# Side-chain substitutions in a minibinder against a 4Fe-4S ferredoxin-type domain-containing protein

The target was a 4Fe-4S ferredoxin-type domain-containing protein.

Target sequence: MCEICRQTPCNSRCPNAPEPEPVEKCLKCGDGIYQGDEYFDGPDGPICENCMEDMSYSEVLEIIGEKMKVAEVA

Starting binder sequence: SSMLLAEVVNRIRRRVAQVDPEVVIHYLEARRVGDRYSFTILLILKRGGLPGAAFGFIHVPVNASADEIRREVDRVVAKRMEKIYREIAEQQ

The predicted pose of the binder on its target:
């Protein structure tokens, strides 16, 4: 039981709470993709929503026809 | 519900047409993710032979009101169109 928040596991706002581990890492920016996050599972690797929003027309053409996925812990 | 999904889709189509009737909604997919509906749209515009594109992501609670839907759709469409116009302008 945590000495600060008095819970097991720690409250998500507790300073002792461990950071969640990413399920995937974004191919473009390297940011973590976490449980419940949505991302594009591209042929070259996962791409987060923020990076998808910044894609040029040419980049978009390369991925047309693929679908979004929800990140899940394996 | 299916009615909320249709309401969001109808708002997206109407808002895009209001902003610029030449924009094509190339892709639109809806998913339920826990307590929200998530929408992915792909907007494409070619103007004077110059292309621009943008993915947009709209997330609304499953119990979203009509006003919440309108505000979120309008916010996302505006931001995505700004990106498209900037992309086209940078090619001129």
């Amino acid at each position: 039981m945590c000495e600060i928040c008095r819970q097991t596991p720690c409250n998500s706002r507790c300073p002792n709470a461990p950071e969640p581990e990413p399920v995937e890492k974004c191919l473009k920016c390297g940011d973590g993709i976490y449980q419940g996050d949505e991302y594009f599972d591209g042929p070259d690797g996962p791409i987060c929503e923020n990076c998808m929003e910044d894609m040029s027309y040419s980049e978009v053409l390369e991925i047309i026809g693929e679908k979004m996925k929800v990140a899940e812990v394996a | 519900s299916s009615m909320l999904l249709a309401e969001v889709v109808n708002r997206i189509r109407r808002r895009v047409a209001q902003v610029d009737p030449e924009v094509v909604i190339h892709y639109l997919e809806a998913r339920r993710v826990g307590d929200r509906y998530s929408f992915t749209i792909l907007l494409i515009l070619k103007r004077g032979g110059l292309p621009g594109a943008a993915f947009g992501f709209i997330h609304v609670p499953v119990n979203a009101s009509a006003d919440e839907i309108r505000r979120e759709v309008d916010r996302v469409v505006a931001k995505r169109m700004e990106k498209i116009y900037r992309e086209i302008a940078e090619q001129q």

Nothing here rests on binding measurements; every structure and outcome was predicted.

## 1. Glu29Arg

With Glu29Arg in the binder's first strand, the candidate ranked lower than the starting design, which remained the incumbent. Glutamate had only grazed the target's Lys67 and Met68, whereas arginine formed a salt bridge with its Glu38. Meanwhile, binder Arg31 shifted from target Met68 toward Gly36 and Val70, and binder Val33 traded target Glu38 and Val70 for Gly36. This rearrangement may have outweighed the new ion pair.

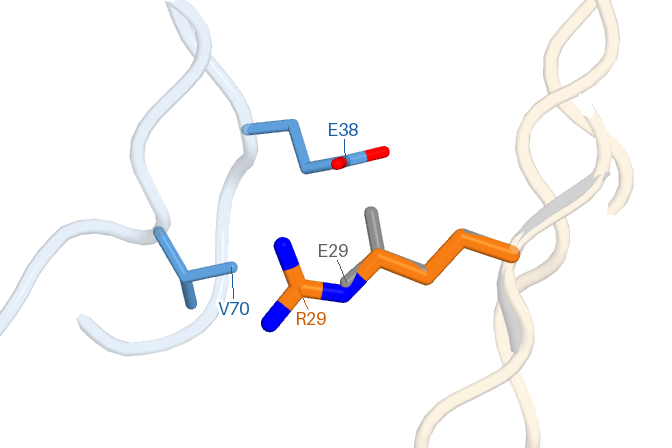
Glu29Arg near target Glu38 and Val70, with the old binder overlaid on the new pose, the old side chain gray, the new one orange and target residues blue. Each close-up shows one of several predicted models, with close polar atoms joined by dashes; some don't hold up in repeat predictions, and the text doesn't count them.

## 2. Ala53Val

Predicted binding was far weaker with Ala53Val, in the third strand. Alanine had nestled against the target's Tyr57 and Val60, but the valine candidate could not be placed reliably. The space probably accommodated a methyl group and little more.

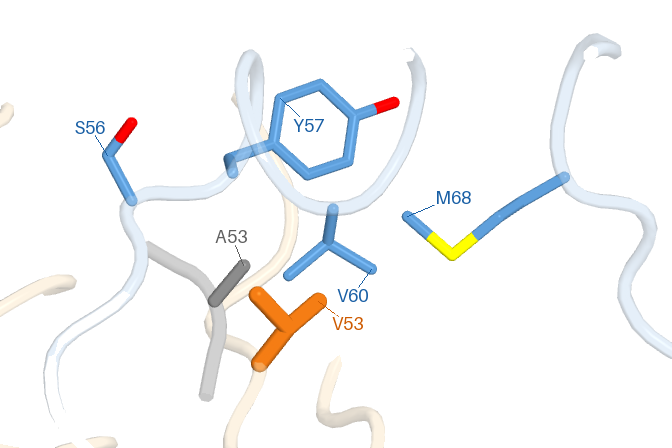
Ala53Val beside target Ser56, Tyr57, Val60 and Met68.

## 3. Glu87Phe

Glu87Phe, in the second helix, was computed to be highly unfavorable. Glutamate had rested against target Ser56 and hydrogen-bonded to the backbone of target Tyr57. A phenyl ring cannot make that bond, which may explain why no dependable binding mode emerged.

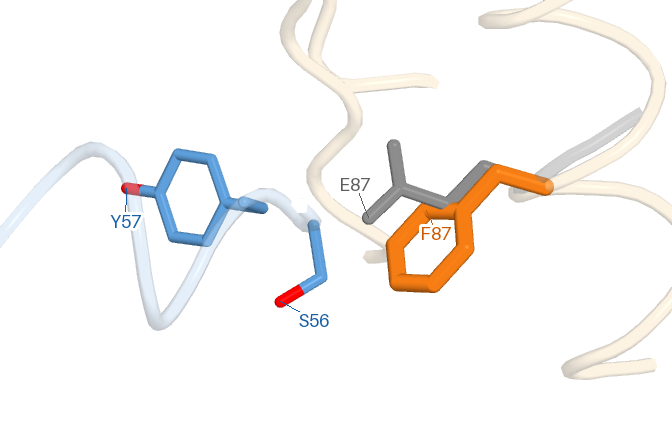
Glu87Phe, overlaid on the earlier pose, near target Ser56 and Tyr57.

## 4. Phe57Leu

Predicted affinity decreased sharply with Phe57Leu. This third-strand ring had spanned the target's Glu49, Met52, Glu53 and Met68, and with leucine the complex became uncertain. Hydrophobicity alone seemed insufficient without the ring's broad, flat face.

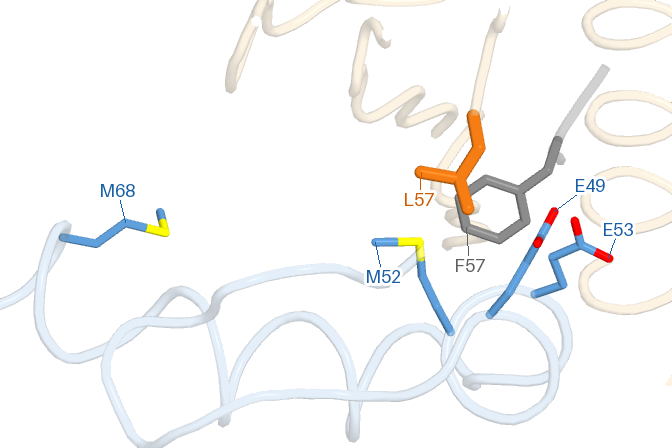
Phe57Leu among target Glu49, Met52, Glu53 and Met68.

## 5. Lys46Phe

The Lys46Phe candidate ranked about level with the incumbent and was not adopted. Both side chains leaned on target Tyr57 from the second strand, so an aromatic ring apparently offered no more than lysine's aliphatic stem.

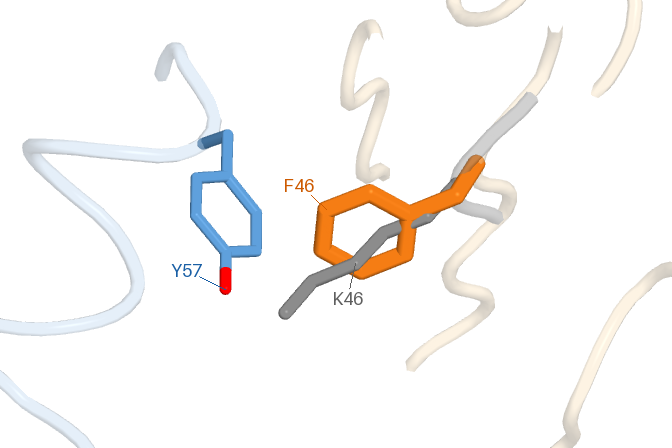
Lys46Phe next to target Tyr57.

## 6. Glu87Arg

Glu87Arg ranked far lower. The model could not settle on a complex without the glutamate's contacts to target Ser56 and Tyr57. Arginine is polar but donates hydrogen bonds, suggesting that this stretch of backbone needed an acceptor.

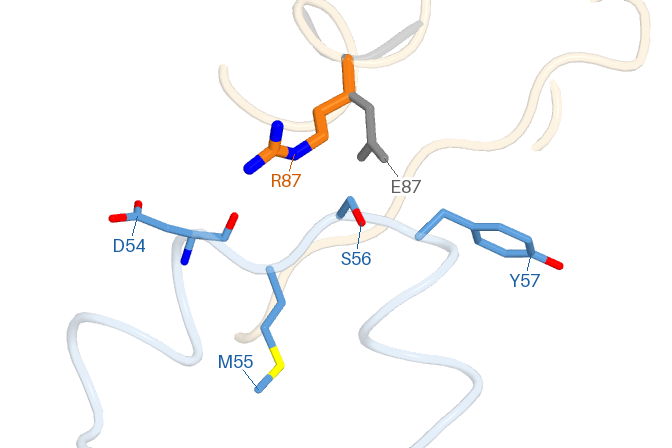
Glu87Arg, overlaid on the earlier pose, near target Asp54, Met55, Ser56 and Tyr57.

## 7. Gly52Trp

Gly52Trp, in the third strand, made predicted binding much weaker. Glycine had merely brushed target Tyr57, and tryptophan left the binder's placement unresolved. The indole may have crowded its surroundings, or the strand may have needed glycine's conformational freedom.

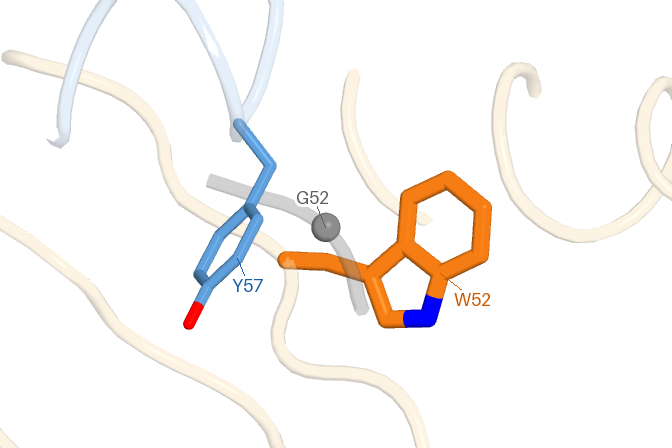
Gly52Trp, overlaid on the earlier pose, beside target Tyr57.

## 8. Leu42His

The second-strand substitution Leu42His was computed to be strongly unfavorable. Leucine had covered the target's Val60 and Ile64, while histidine yielded no trustworthy arrangement. These aliphatic neighbors probably offered the polar imidazole no hydrogen-bonding partner.

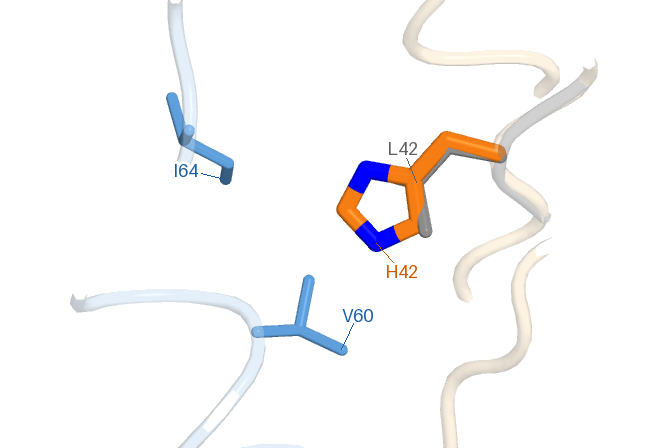
Leu42His, overlaid on the earlier pose, facing target Val60 and Ile64.

## 9. Phe55Tyr

Predicted affinity increased with Phe55Tyr, and this candidate became the incumbent. The third-strand ring still lay against the target's Met52, Val60 and Ile63, while binder Lys46 lost touch with target Tyr57. Tyrosine preserved the aromatic surface and added a hydroxyl, but no new contact accounted for the gain.

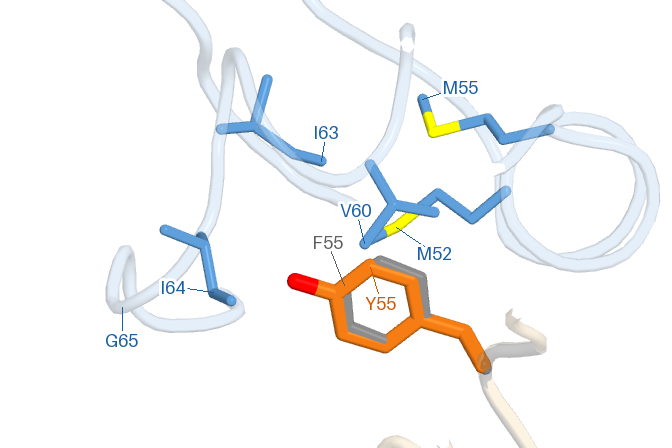
Phe55Tyr with target Met52, Met55, Val60, Ile63, Ile64 and Gly65.

## 10. Glu29Leu

Glu29Leu ranked far below the incumbent. Glutamate's faint contacts with target Lys67 and Met68 gave way to no lasting contact at all, a small change for so large a penalty. Since arginine had also fared poorly, a negative charge near that lysine may have mattered.

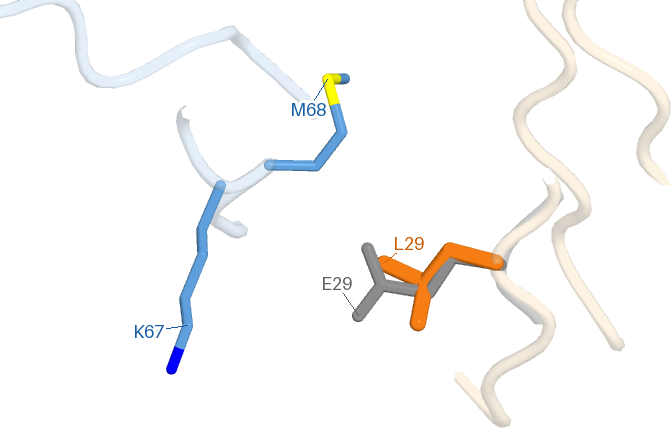
Glu29Leu near target Lys67 and Met68.

## 11. Arg80Tyr

Predicted binding was weaker with Arg80Tyr, in the second helix. Tyrosine still touched target Glu53 but lacked arginine's hydrogen bond to its backbone. Binder Ile44 and Lys46 picked up target Tyr57, and binder Tyr55 reached target Phe40, but the first strand lost contacts with target Ile64, Met68 and Val70. The missing bond may have helped keep the binder aligned.

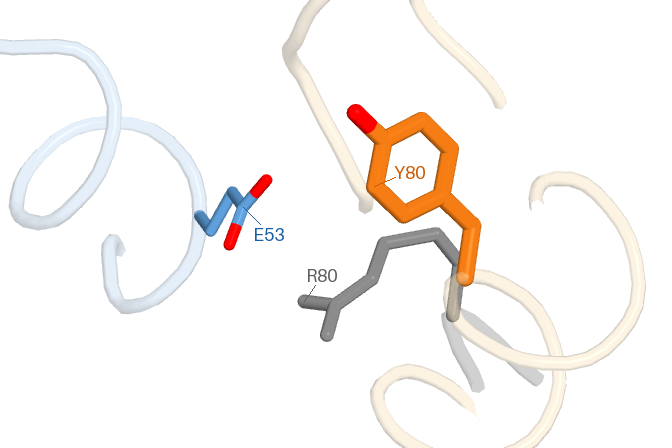
Arg80Tyr beside target Glu53.

## 12. His26Phe

His26Phe caused a steep decrease in predicted affinity. Histidine had abutted target Ile64 from the first strand, whereas the phenylalanine candidate had no well-defined placement. A nonpolar ring would ordinarily suit isoleucine, so this contact did not explain the result.

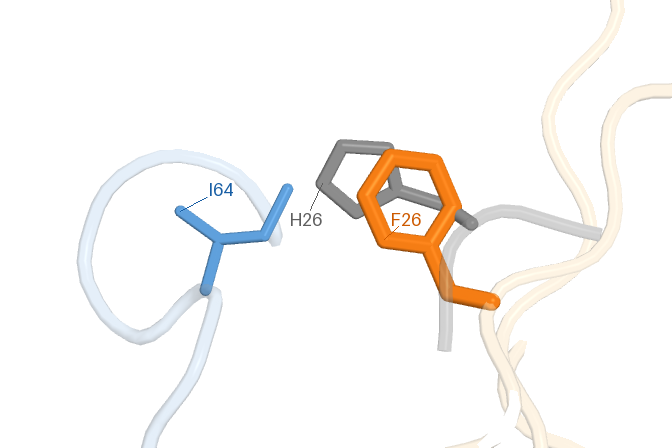
His26Phe, overlaid on the earlier pose, next to target Ile64.

## 13. Gly52Ile

The Gly52Ile candidate ranked much lower. Glycine's light contact with target Tyr57 again gave way to an uncertain complex. Both a branched chain and an indole had now fared badly, pointing to limited room or a backbone shape that required glycine.

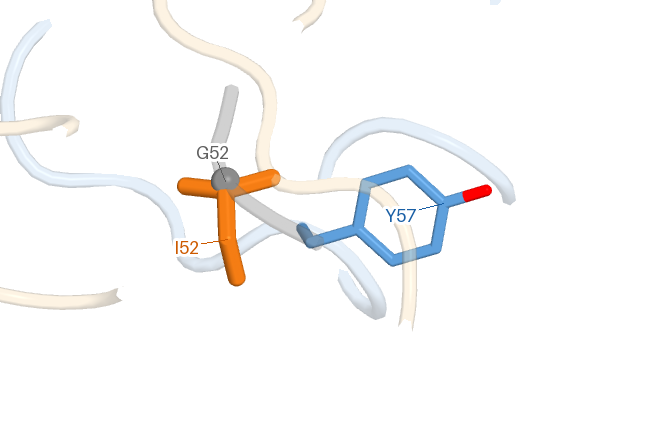
Gly52Ile, overlaid on the earlier pose, beside target Tyr57.

## 14. Leu42Ile

Leu42Ile was computed to be favorable and joined Phe55Tyr in the incumbent. Isoleucine kept target Ile64 but relinquished Val60, and binder Thr40 parted from target Met68. In exchange, binder Tyr27 met target Gly65, and binder Tyr55 hydrogen-bonded to the backbone of target Ile63. Unlike histidine, isoleucine kept the site nonpolar, and its β-branching, well suited to strands, may have helped reseat the sheet.

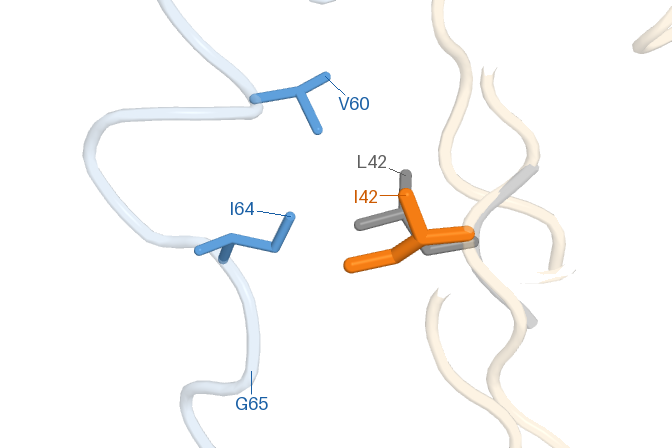
Leu42Ile facing target Val60, Ile64 and Gly65.

## 15. Val33Ile

Val33Ile, in the first strand, ranked higher and was carried forward. Isoleucine retained valine's contacts with target Glu38 and Val70. Binder Arg31 moved from target Met68 to Val70, and binder Arg36 lost its salt bridge with target Glu38. The extra carbon plausibly improved the fit enough to offset that loss.

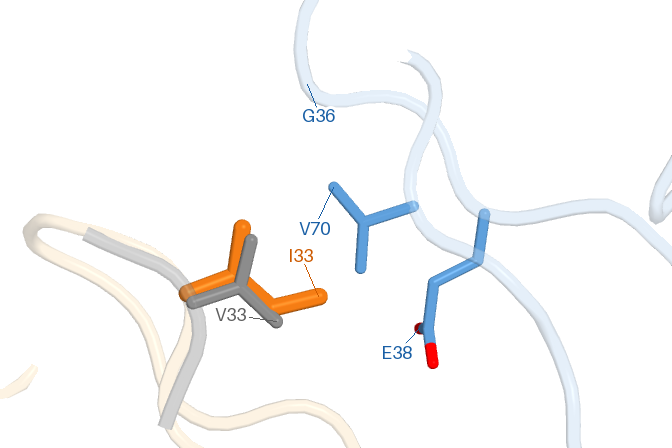
Val33Ile near target Gly36, Glu38 and Val70.

## 16. Glu87His

With Glu87His, predicted binding was far weaker. The incumbent's glutamate lay against target Ser56 and Tyr57 and bonded to the latter's backbone; histidine produced no credible complex. Imidazole can accept a hydrogen bond, but presumably lacked the necessary charge or geometry.

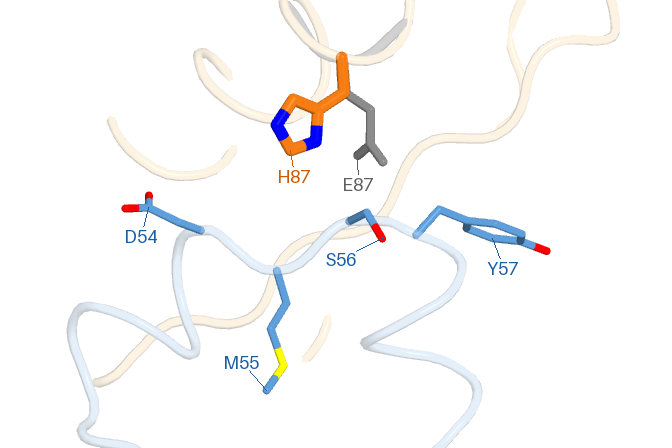
Glu87His, overlaid on the earlier pose, near target Asp54, Met55, Ser56 and Tyr57.

## 17. Leu5Glu

Leu5Glu, in the first helix, increased predicted affinity and entered the incumbent. Neither residue made a persistent contact with the target, so the interface offered no explanation. Glutamate may simply have suited this part of the binder's own helix better.

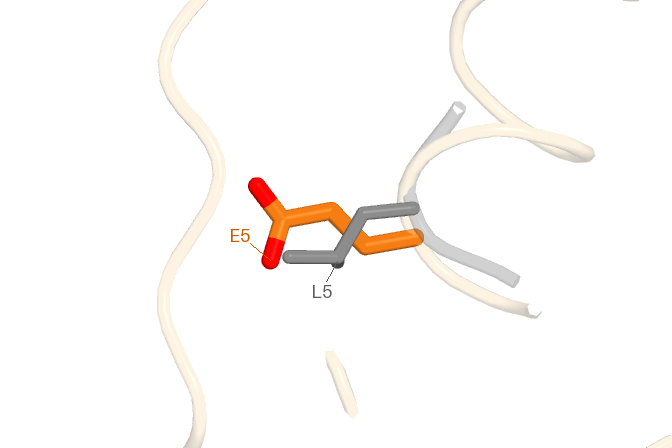
Leu5Glu, with no target residue close enough to be drawn.

## 18. Glu87Asn

Glu87Asn was computed to be very unfavorable, leaving the incumbent in place. Glutamate's hold on target Ser56 and Tyr57 was once more replaced by an unresolved binding mode. Asparagine is shorter and neutral; alongside the other three replacements, this suggested a need for a carboxylate with glutamate's reach.

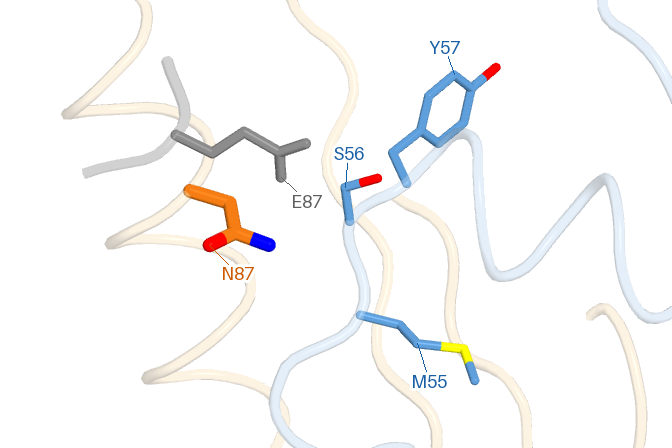
Glu87Asn near target Met55, Ser56 and Tyr57.

## The resulting design

The best design combined Leu5Glu, Val33Ile, Leu42Ile and Phe55Tyr. It ranked far higher than the start, and its interface was predicted with confidence.

Final binder sequence: SSMLEAEVVNRIRRRVAQVDPEVVIHYLEARRIGDRYSFTIILILKRGGLPGAAYGFIHVPVNASADEIRREVDRVVAKRMEKIYREIAEQQ

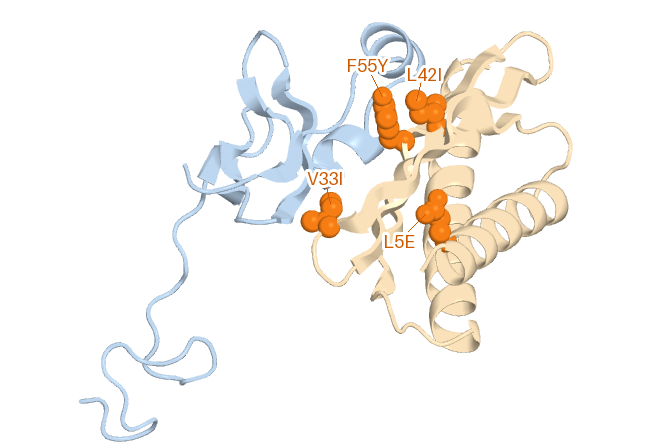
The final complex, with the target pale blue, the binder pale orange and side chains that differ from the start as orange spheres.

## What the target asked of a binder

The predictions favored a closely fitted sheet over the target's nonpolar residues. Binder Tyr55 and Phe57 supplied broad aromatic faces, together covering target Met52, Val60, Ile63 and Met68. Isoleucine was preferred at binder positions 42 and 33, against target Ile64 and Val70 respectively. Near target Tyr57, the binder did best with small residues, Gly52 and Ala53, while its His26 was better retained beside target Ile64.

Polar anchors surrounded this core. Binder Glu87 bonded to the backbone of target Tyr57 and tolerated none of four replacements, and binder Arg80 bonded to the backbone of target Glu53. In the final model, binder Glu29 formed a salt bridge with target Lys67. Binder Arg31 and Ser38 engaged target Glu38, and binder Arg36, His59 and Lys83 added hydrogen bonds, though none of these five was varied.

The predictions argued against bulk at binder positions 52 and 53, histidine at 42, phenylalanine at 26, leucine in place of the ring at 57, and removal of the charged side chains at 29, 80 and 87. At the interface, they favored modest changes of shape that preserved each site's chemistry.